The target was an ABC-type transport auxiliary lipoprotein component domain-containing protein from a Planctomycetota bacterium: MAASCGYTRGLMPPAPARTVGVAFFGNEGKLPDLERDLHRELVRSLGDLVSAPLAAPQRADATVRGRILSTTRRGGVRDPENSLLESGLRIAVEARLWGPEGPLGPLVRQDTWVGIRLDRLGRESDARARALAQLADALILELFASPPPGPE

The starting design was a minibinder of 70 residues: MNPDERFEEYAEIIEELMEKYKNNGEARKFLKTAVRQLKSADEDFDKDYIARTIAKLIKIAIKVAEEEEQ

Backbone model:
């Protein structure tokens, strides 16, 4: 019943923040709706990795804000034998933790490259989801696991 | 060691830790995330980047599990 300090918690937001949130990222890339899919993965990743209650981004003590810098589809990612069975998707993002009075940490950049096998039943959306999940986890870890440049 | 061998090592470590921490839900959250990262990897993947993410997840899982024990 009583709320207690939990040492069984995972990562924590920088003190004194108690709640966390994620705002929709800006999307400077070419793929529509990517910011929606990234947002979903960031919310999931926050819930998975950070031990703090979620709040709406407008009310959270620490909010992930950022933007999608680019998305690049590359046809014909090929081995040296010019195998035609693969293409790829590269997604680059940047993000920062923000508090009500300003930044809580440094700007973080992440990108990933994921292949799409043309001889599989997989689709572009599956590759996109994999890349976004990877990016979200990497972003959350770097935003929350790195020592904050404290206001102290 | 090439990146595939490193991922094989991480898979073995994660499997061992998942059993070791079977009663530690918080630690297992980080290990499950590491499994997802491993399963998402393929040959077009920036493997050094993801390997660093996986290593960080494993380290945090161990830390969380040790903190819950004492």
């Amino acid at each position: 019943m009583a709320a207690s300090c939990g040492y069984t918690r995972g990562l924590m937001p920088p003190a004194p923040a108690r709640t966390v949130g994620v705002a929709f990222f800006g999307n400077e890339g070419k793929l529509p709706d990517l910011e929606r899919d990234l947002h979903r993965e960031l919310v999931r990743s926050l819930g998975d990795l950070v031990s703090a209650p979620l709040a709406a981004p407008q009310r959270a003590d620490a909010t992930v804000r950022g933007r999608i810098l680019s998305t690049t589809r590359r046809g014909g990612v090929r081995d040296p034998e010019n195998s035609l069975l693969e293409s790829g998707l590269r997604i680059a993002v940047e993000a920062r933790l923000w508090g009500p009075e300003g930044p809580l940490g440094p700007l973080v950049r992440q990108d990933t490259w994921v292949g799409i096998r043309l001889d599989r039943l997989g689709r572009e959306s599956d590759a996109r989801a994999r890349a976004l999940a990877q990016l979200a986890d990497a972003l959350i870890l770097e935003l929350f696991a790195s020592p904050p440049p404290g206001p102290e | 060691m090439n990146p595939d061998e490193r991922f094989e090592e991480y898979a073995e470590i994660i499997e061992e830790l998942m059993e070791k921490y079977k009663n530690n839900g918080e630690a297992r959250k980080f290990l499950k995330t590491a499994v997802r990262q491993l399963k998402s990897a393929d040959e077009d993947f920036d493997k050094d980047y993801i390997a660093r993410t996986i290593a960080k997840l494993i380290k945090i899982a161990i830390k969380v599990a040790e903190e819950e024990e004492q």

The site combined a largely nonpolar patch around target L11, L49 and L141, a loop from C5 to L11, a helical face bearing R130, Q134 and D137, and a strand from Q110 to G115. The binder met it with helices 2 and 3, setting its F30, T33, L57 and I60 against the three leucines. Binder E26, Q37 and Y49 hydrogen-bonded to target S51, D137 and Q110, respectively. All complexes described here were modeled, and all binding outcomes were predicted from them rather than measured.

Following K56R, the target was predicted to be bound about as well as by the parent sequence, meaning the best design so far. In helix 3, the lysine had only grazed target L141. Arginine packed against that residue, hydrogen-bonded to its backbone and formed a salt bridge with target E142. The cost of desolvating these polar groups may have offset their value, and the swap was not kept.

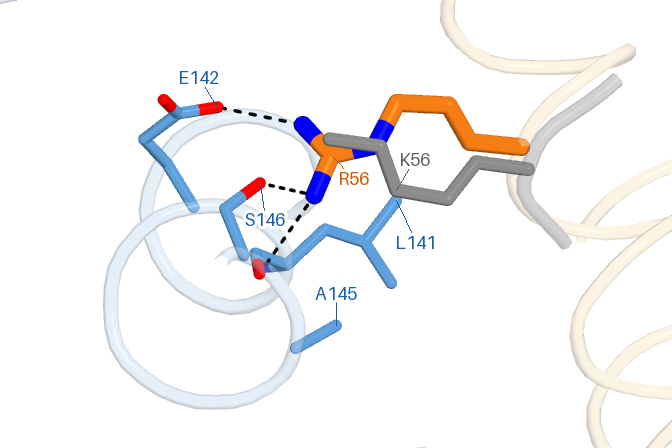
K56R beside target L141, E142 and A145, with the old side chain gray, the new one orange and target residues blue. Only one of the repeated predictions is pictured each time, with dashes for its possible hydrogen bonds; the discussion ignores those that don't recur across predictions.

Versus the parent sequence, F30V/F45P/L57M was predicted to bind far worse. Binder F30 in helix 2 had rested on target G10, L11 and L49, and L57 in helix 3 on target L141, while F45, in the loop between the helices, had brushed target W113. The mutant could not be placed reliably. Lost packing or a loop constrained by proline could have been responsible, but the swaps could not be judged separately.

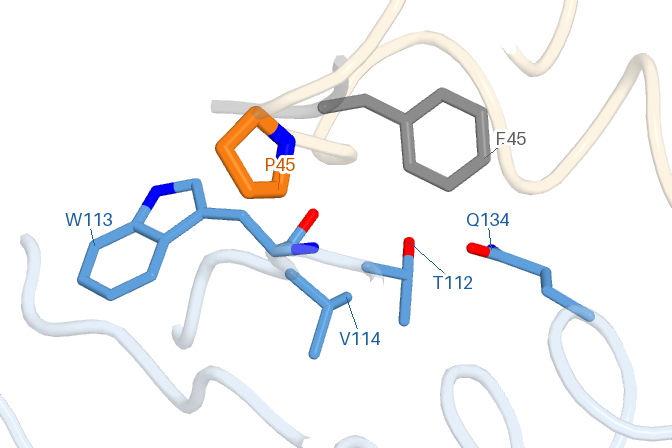
F45P, laid onto the parent pose, near target T112, W113 and V114.

In simulations of the complex, the L57E mutant was predicted to bind far less favorably than the parent sequence and found no dependable orientation. The swap put a carboxylate where leucine had packed against target L141. Burying a charge on a nonpolar surface is costly, which probably accounted for the loss.

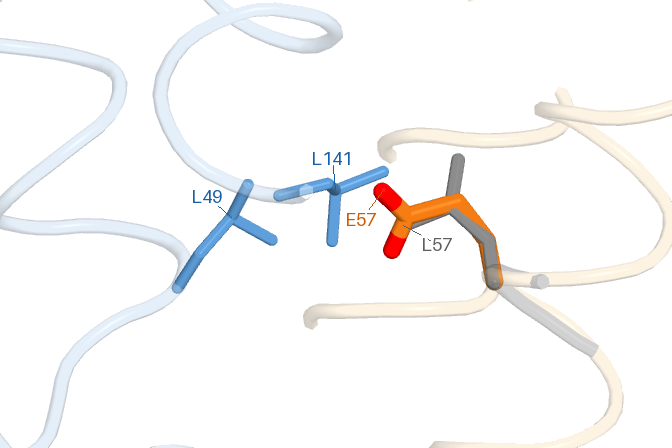
L57E, superimposed on the parent pose, with target L49 and L141.

In silico, the predicted affinity of L57A/I60D/E67L/E68D declined steeply, and its binding geometry was uncertain. All four positions lay in helix 3, where L57, I60 and E68 had contacted target L141, L11 and T8, respectively, and E67 had lacked a steady partner. Shortening one hydrophobic side chain and replacing another with an acid plausibly undid the nonpolar packing.

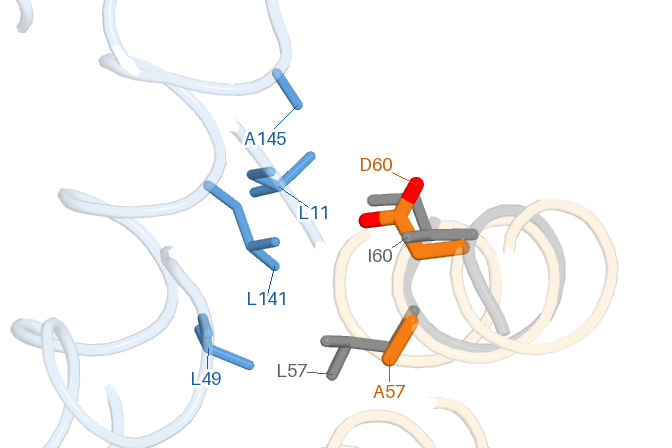
I60D and L57A, placed on the parent pose, with target L11, L49 and L141.

When F30M/R36S/A41G was examined, predicted binding was greatly diminished, and no trustworthy complex emerged. The mutant gave up the ring of binder F30 and the salt bridges from R36, in helix 2, to target D48 and D137. A41 had made no steady contact, although glycine could have loosened the loop. Any of these changes might have contributed.

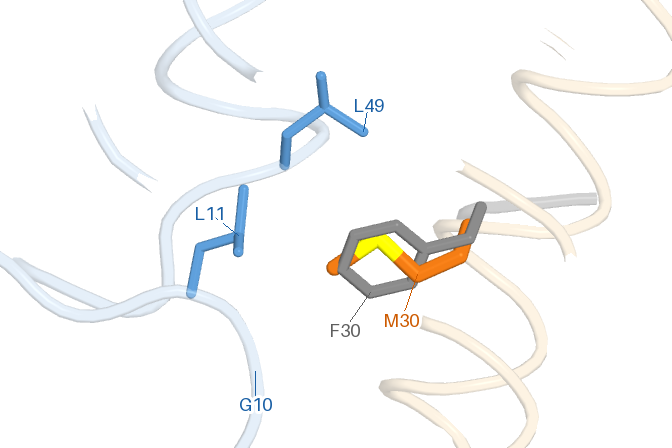
F30M with target G10, L11 and L49.

Per the model, I50L probably left recognition of the target intact. At this helix 3 position, both isomers only skimmed target Q134, so moving the side-chain branch apparently mattered little. The starting design remained the parent sequence.

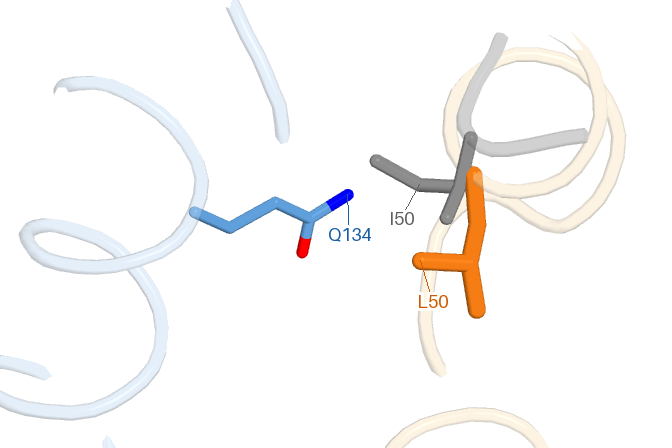
I50L next to target Q134.

Following D44S, the target was expected to be bound better, and this mutant became the parent sequence. The loop aspartate had lightly touched target W113, V114 and G115, and serine was similarly marginal against W113 and Q134. The gains appeared nearby, as binder D46 hydrogen-bonded to target T112 and binder I50 settled against target Q134. A small, neutral side chain may have let the loop sit more comfortably along the strand.

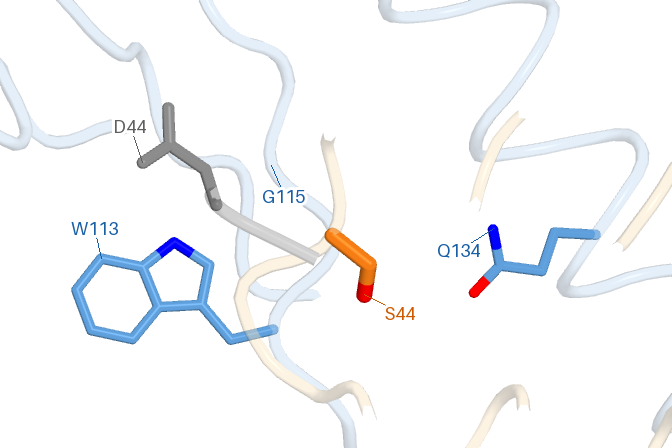
D44S, with the old binder laid onto the new pose, near target W113, G115 and Q134.

Versus the new parent sequence, L57M was computed to bind worse. Methionine retained the contact with target L141 and also reached L49 and D137. The binder loop gained backbone hydrogen bonds to target W113 and G115, while its D46 lost the bond to T112. These contacts did not explain the decline, though the more flexible methionine may have cost more to immobilize than leucine.

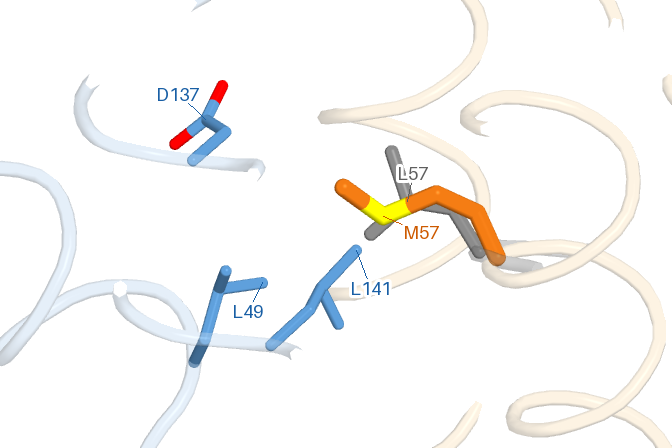
L57M with target L49, D137 and L141.

In the modeled complex, K29H bound far less favorably than the parent sequence. The lysine, in helix 2, had only just reached target G47 and D48, and the mutant had no reliable placement. So faint an original contact did not account for so large a loss.

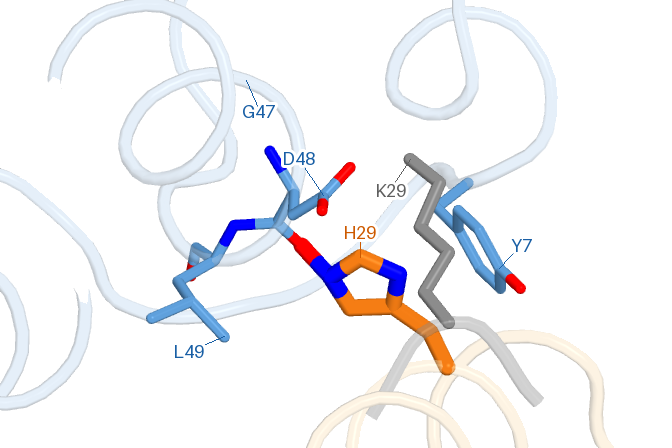
K29H near target G47, D48 and L49.

In silico, the computed affinity of E26K declined relative to the parent sequence. The helix 2 glutamate had lain against target R9 and hydrogen-bonded to S51, whereas lysine leaned on target T8. Binder E67 gained a bond to the backbone of target R9, but binder F45, D46 and Y49 each lost a contact. Replacing a hydrogen-bond acceptor with a positive charge beside an arginine was a likely cause.

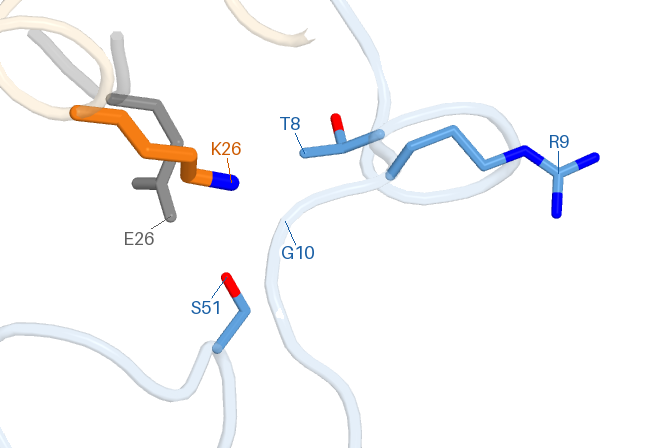
E26K with target T8, R9 and S51.

The next mutant was K29H/F30L/T33G/S44H, and its predicted binding was diminished. Binder L30 barely reached the patch that phenylalanine had covered, and G33 lost threonine's packing against target L49 and D137. Binder H44 hydrogen-bonded to target T112 and contacted V114, and the loop gained backbone bonds to the strand. Thinner packing from helix 2 may have outweighed those gains. The decline was milder than with K29H alone, suggesting that the other swaps together partly compensated.

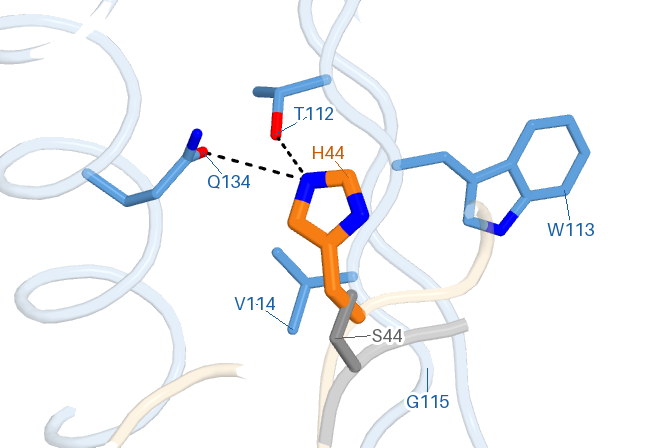
S44H beside target T112, W113 and V114.

Per the model, E26D/R36D/S40M/E43R probably impaired recognition severely, leaving no well-defined complex. In the binder loop, E43 had formed a salt bridge with target R130, which an arginine would tend to repel. In helix 2, the swaps shortened the partner of target S51, reversed a charge beside target R44 and added bulk near target R130 and Q134. Their individual effects were unresolved.

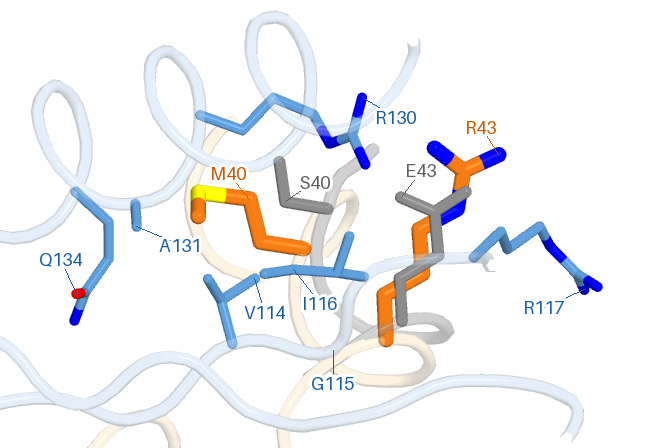
E43R and S40M near target R117, R130 and Q134.

Following Y49F/I50V/E68A, the target was predicted to be bound better, and all three helix 3 swaps were carried forward. Binder F49 gave up tyrosine's hydrogen bond to target Q110, kept its packing on T112, Q134 and A138, and added L135. Binder V50 eased away from target Q134, while A68 met target T8 where glutamate had no steady contact. A less polar ring may have suited the surface between strand and helix, but its contribution was not isolated.

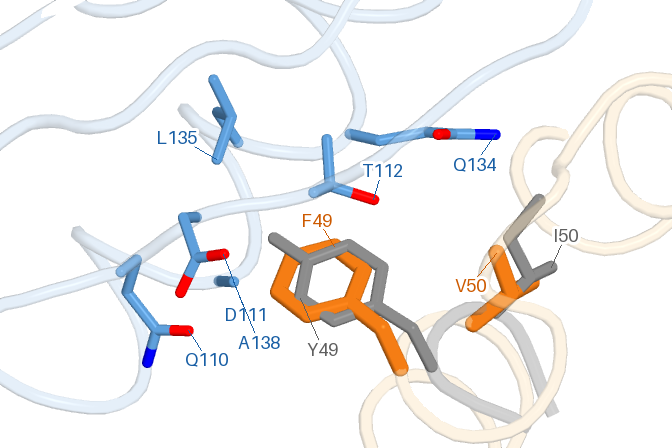
Y49F and I50V with target Q110, T112, Q134, L135 and A138.

Versus that parent sequence, F45Q was predicted to bind better and was retained. The loop phenylalanine had spread across target E86, S87, G88, W113 and G115. Glutamine stayed against the last two and hydrogen-bonded to target E86 and the backbone of S87, although a backbone bond to W113 was lost. Binder K56 also closed onto target L141. An amide presumably matched this partly polar surface better than a ring did.

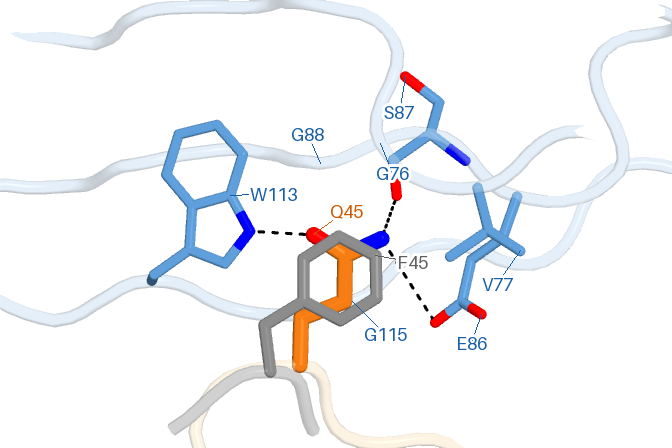
F45Q with target E86, S87, W113 and G115.

In simulations, E43P/K56R/I60V/K63A was predicted to bind more favorably than the parent sequence and replaced it. Proline removed the salt bridge from binder position 43 to target R130, but binder D42 took over that pairing and S44 formed a backbone hydrogen bond with target G115. In helix 3, V60 packed against target L11, which isoleucine had only grazed, A63 gained a contact with target Y7, and R56 stayed on target L141. Because K56R alone had been neutral in an earlier background, the benefit may have come from the rearranged loop or the smaller helix side chains.

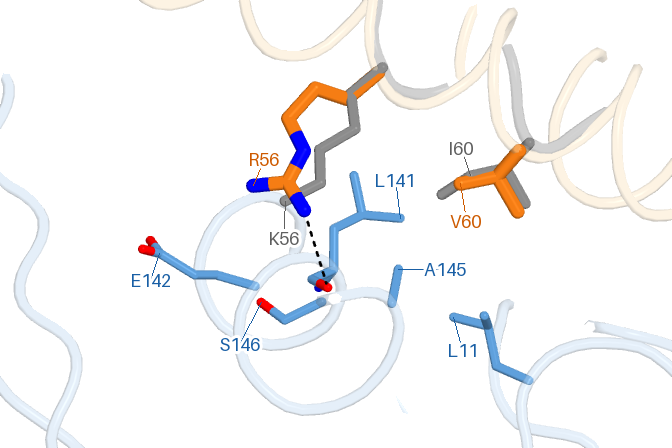
K56R and I60V with target L11, L141, E142 and A145.

In silico, the predicted affinity of E67A was on par with the parent sequence, which was kept. Near the end of helix 3, glutamate had rested on target Y7, whereas alanine only brushed target S4 and T8. Binder S40 gained a contact with target R130. The glutamate side chain thus appeared dispensable.

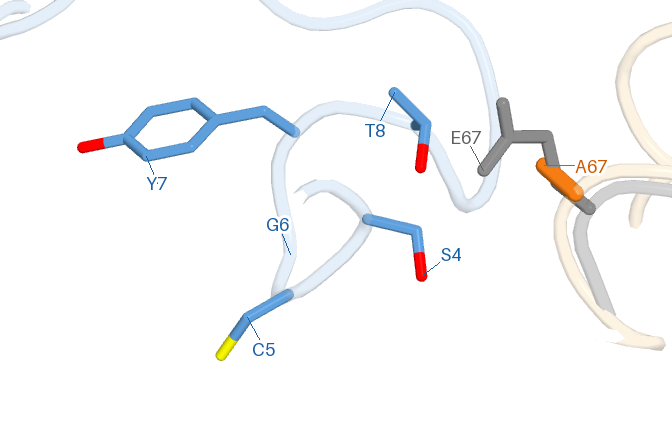
E67A near target S4, Y7 and T8.

When F30V/T33V/L38V was examined, predicted binding was diminished, and these helix 2 swaps were set aside. Binder F30 had spanned target L11, L49 and L141, but valine reached only L49. Binder V33 added a contact with target D48, and position 38 had no steady partner before or after. The shorter reach at position 30 was a plausible, though unproven, cause.

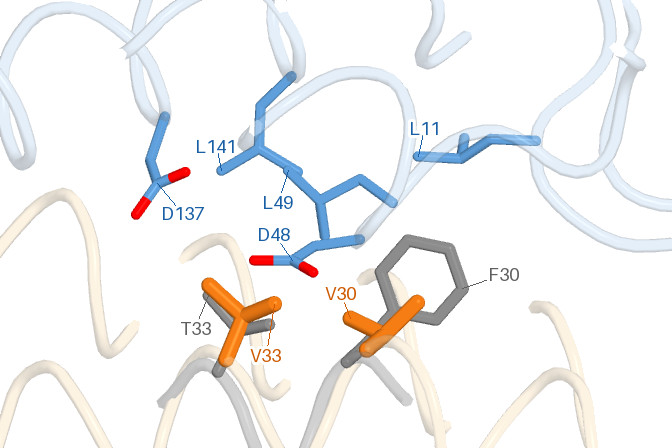
T33V and F30V with target L11, D48, L49 and L141.

The best design carried E43P/D44S/F45Q/Y49F/I50V/K56R/I60V/K63A/E68A and was predicted to bind far better than the start, with a confidently modeled interface: MNPDERFEEYAEIIEELMEKYKNNGEARKFLKTAVRQLKSADPSQDKDFVARTIARLIKVAIAVAEEAEQ

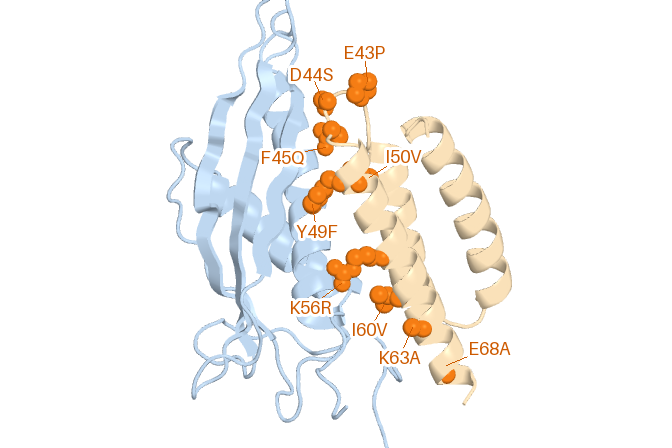
The final complex, with the target pale blue, the binder pale orange and side chains that differ from the start as orange spheres.

The predictions favored a binder that covered target L11, L49 and L141 with phenylalanine at position 30, threonine at 33, leucine at 57 and a compact aliphatic residue at 60. Binder F49 extended this packing between the target's strand and helix, and A63 and V64 met target Y7. Polar anchors surrounded these contacts, with binder E26, Q37 and D42 paired to target S51, D137 and R130. In the loop, the predictions preferred serine at 44 and glutamine at 45. In the final model, binder S44 and D46 made backbone bonds to the target strand, and Q45 had turned toward target A127, A131 and Q134.

The clearest things to avoid were glutamate or methionine at binder position 57, lysine at 26 and histidine at 29. Every mutant that replaced F30 also had poorer predicted binding, although each carried other swaps. Overall, the predictions favored a well-fitted nonpolar center with complementary polar groups around it, and extra contacts alone did not ensure a gain.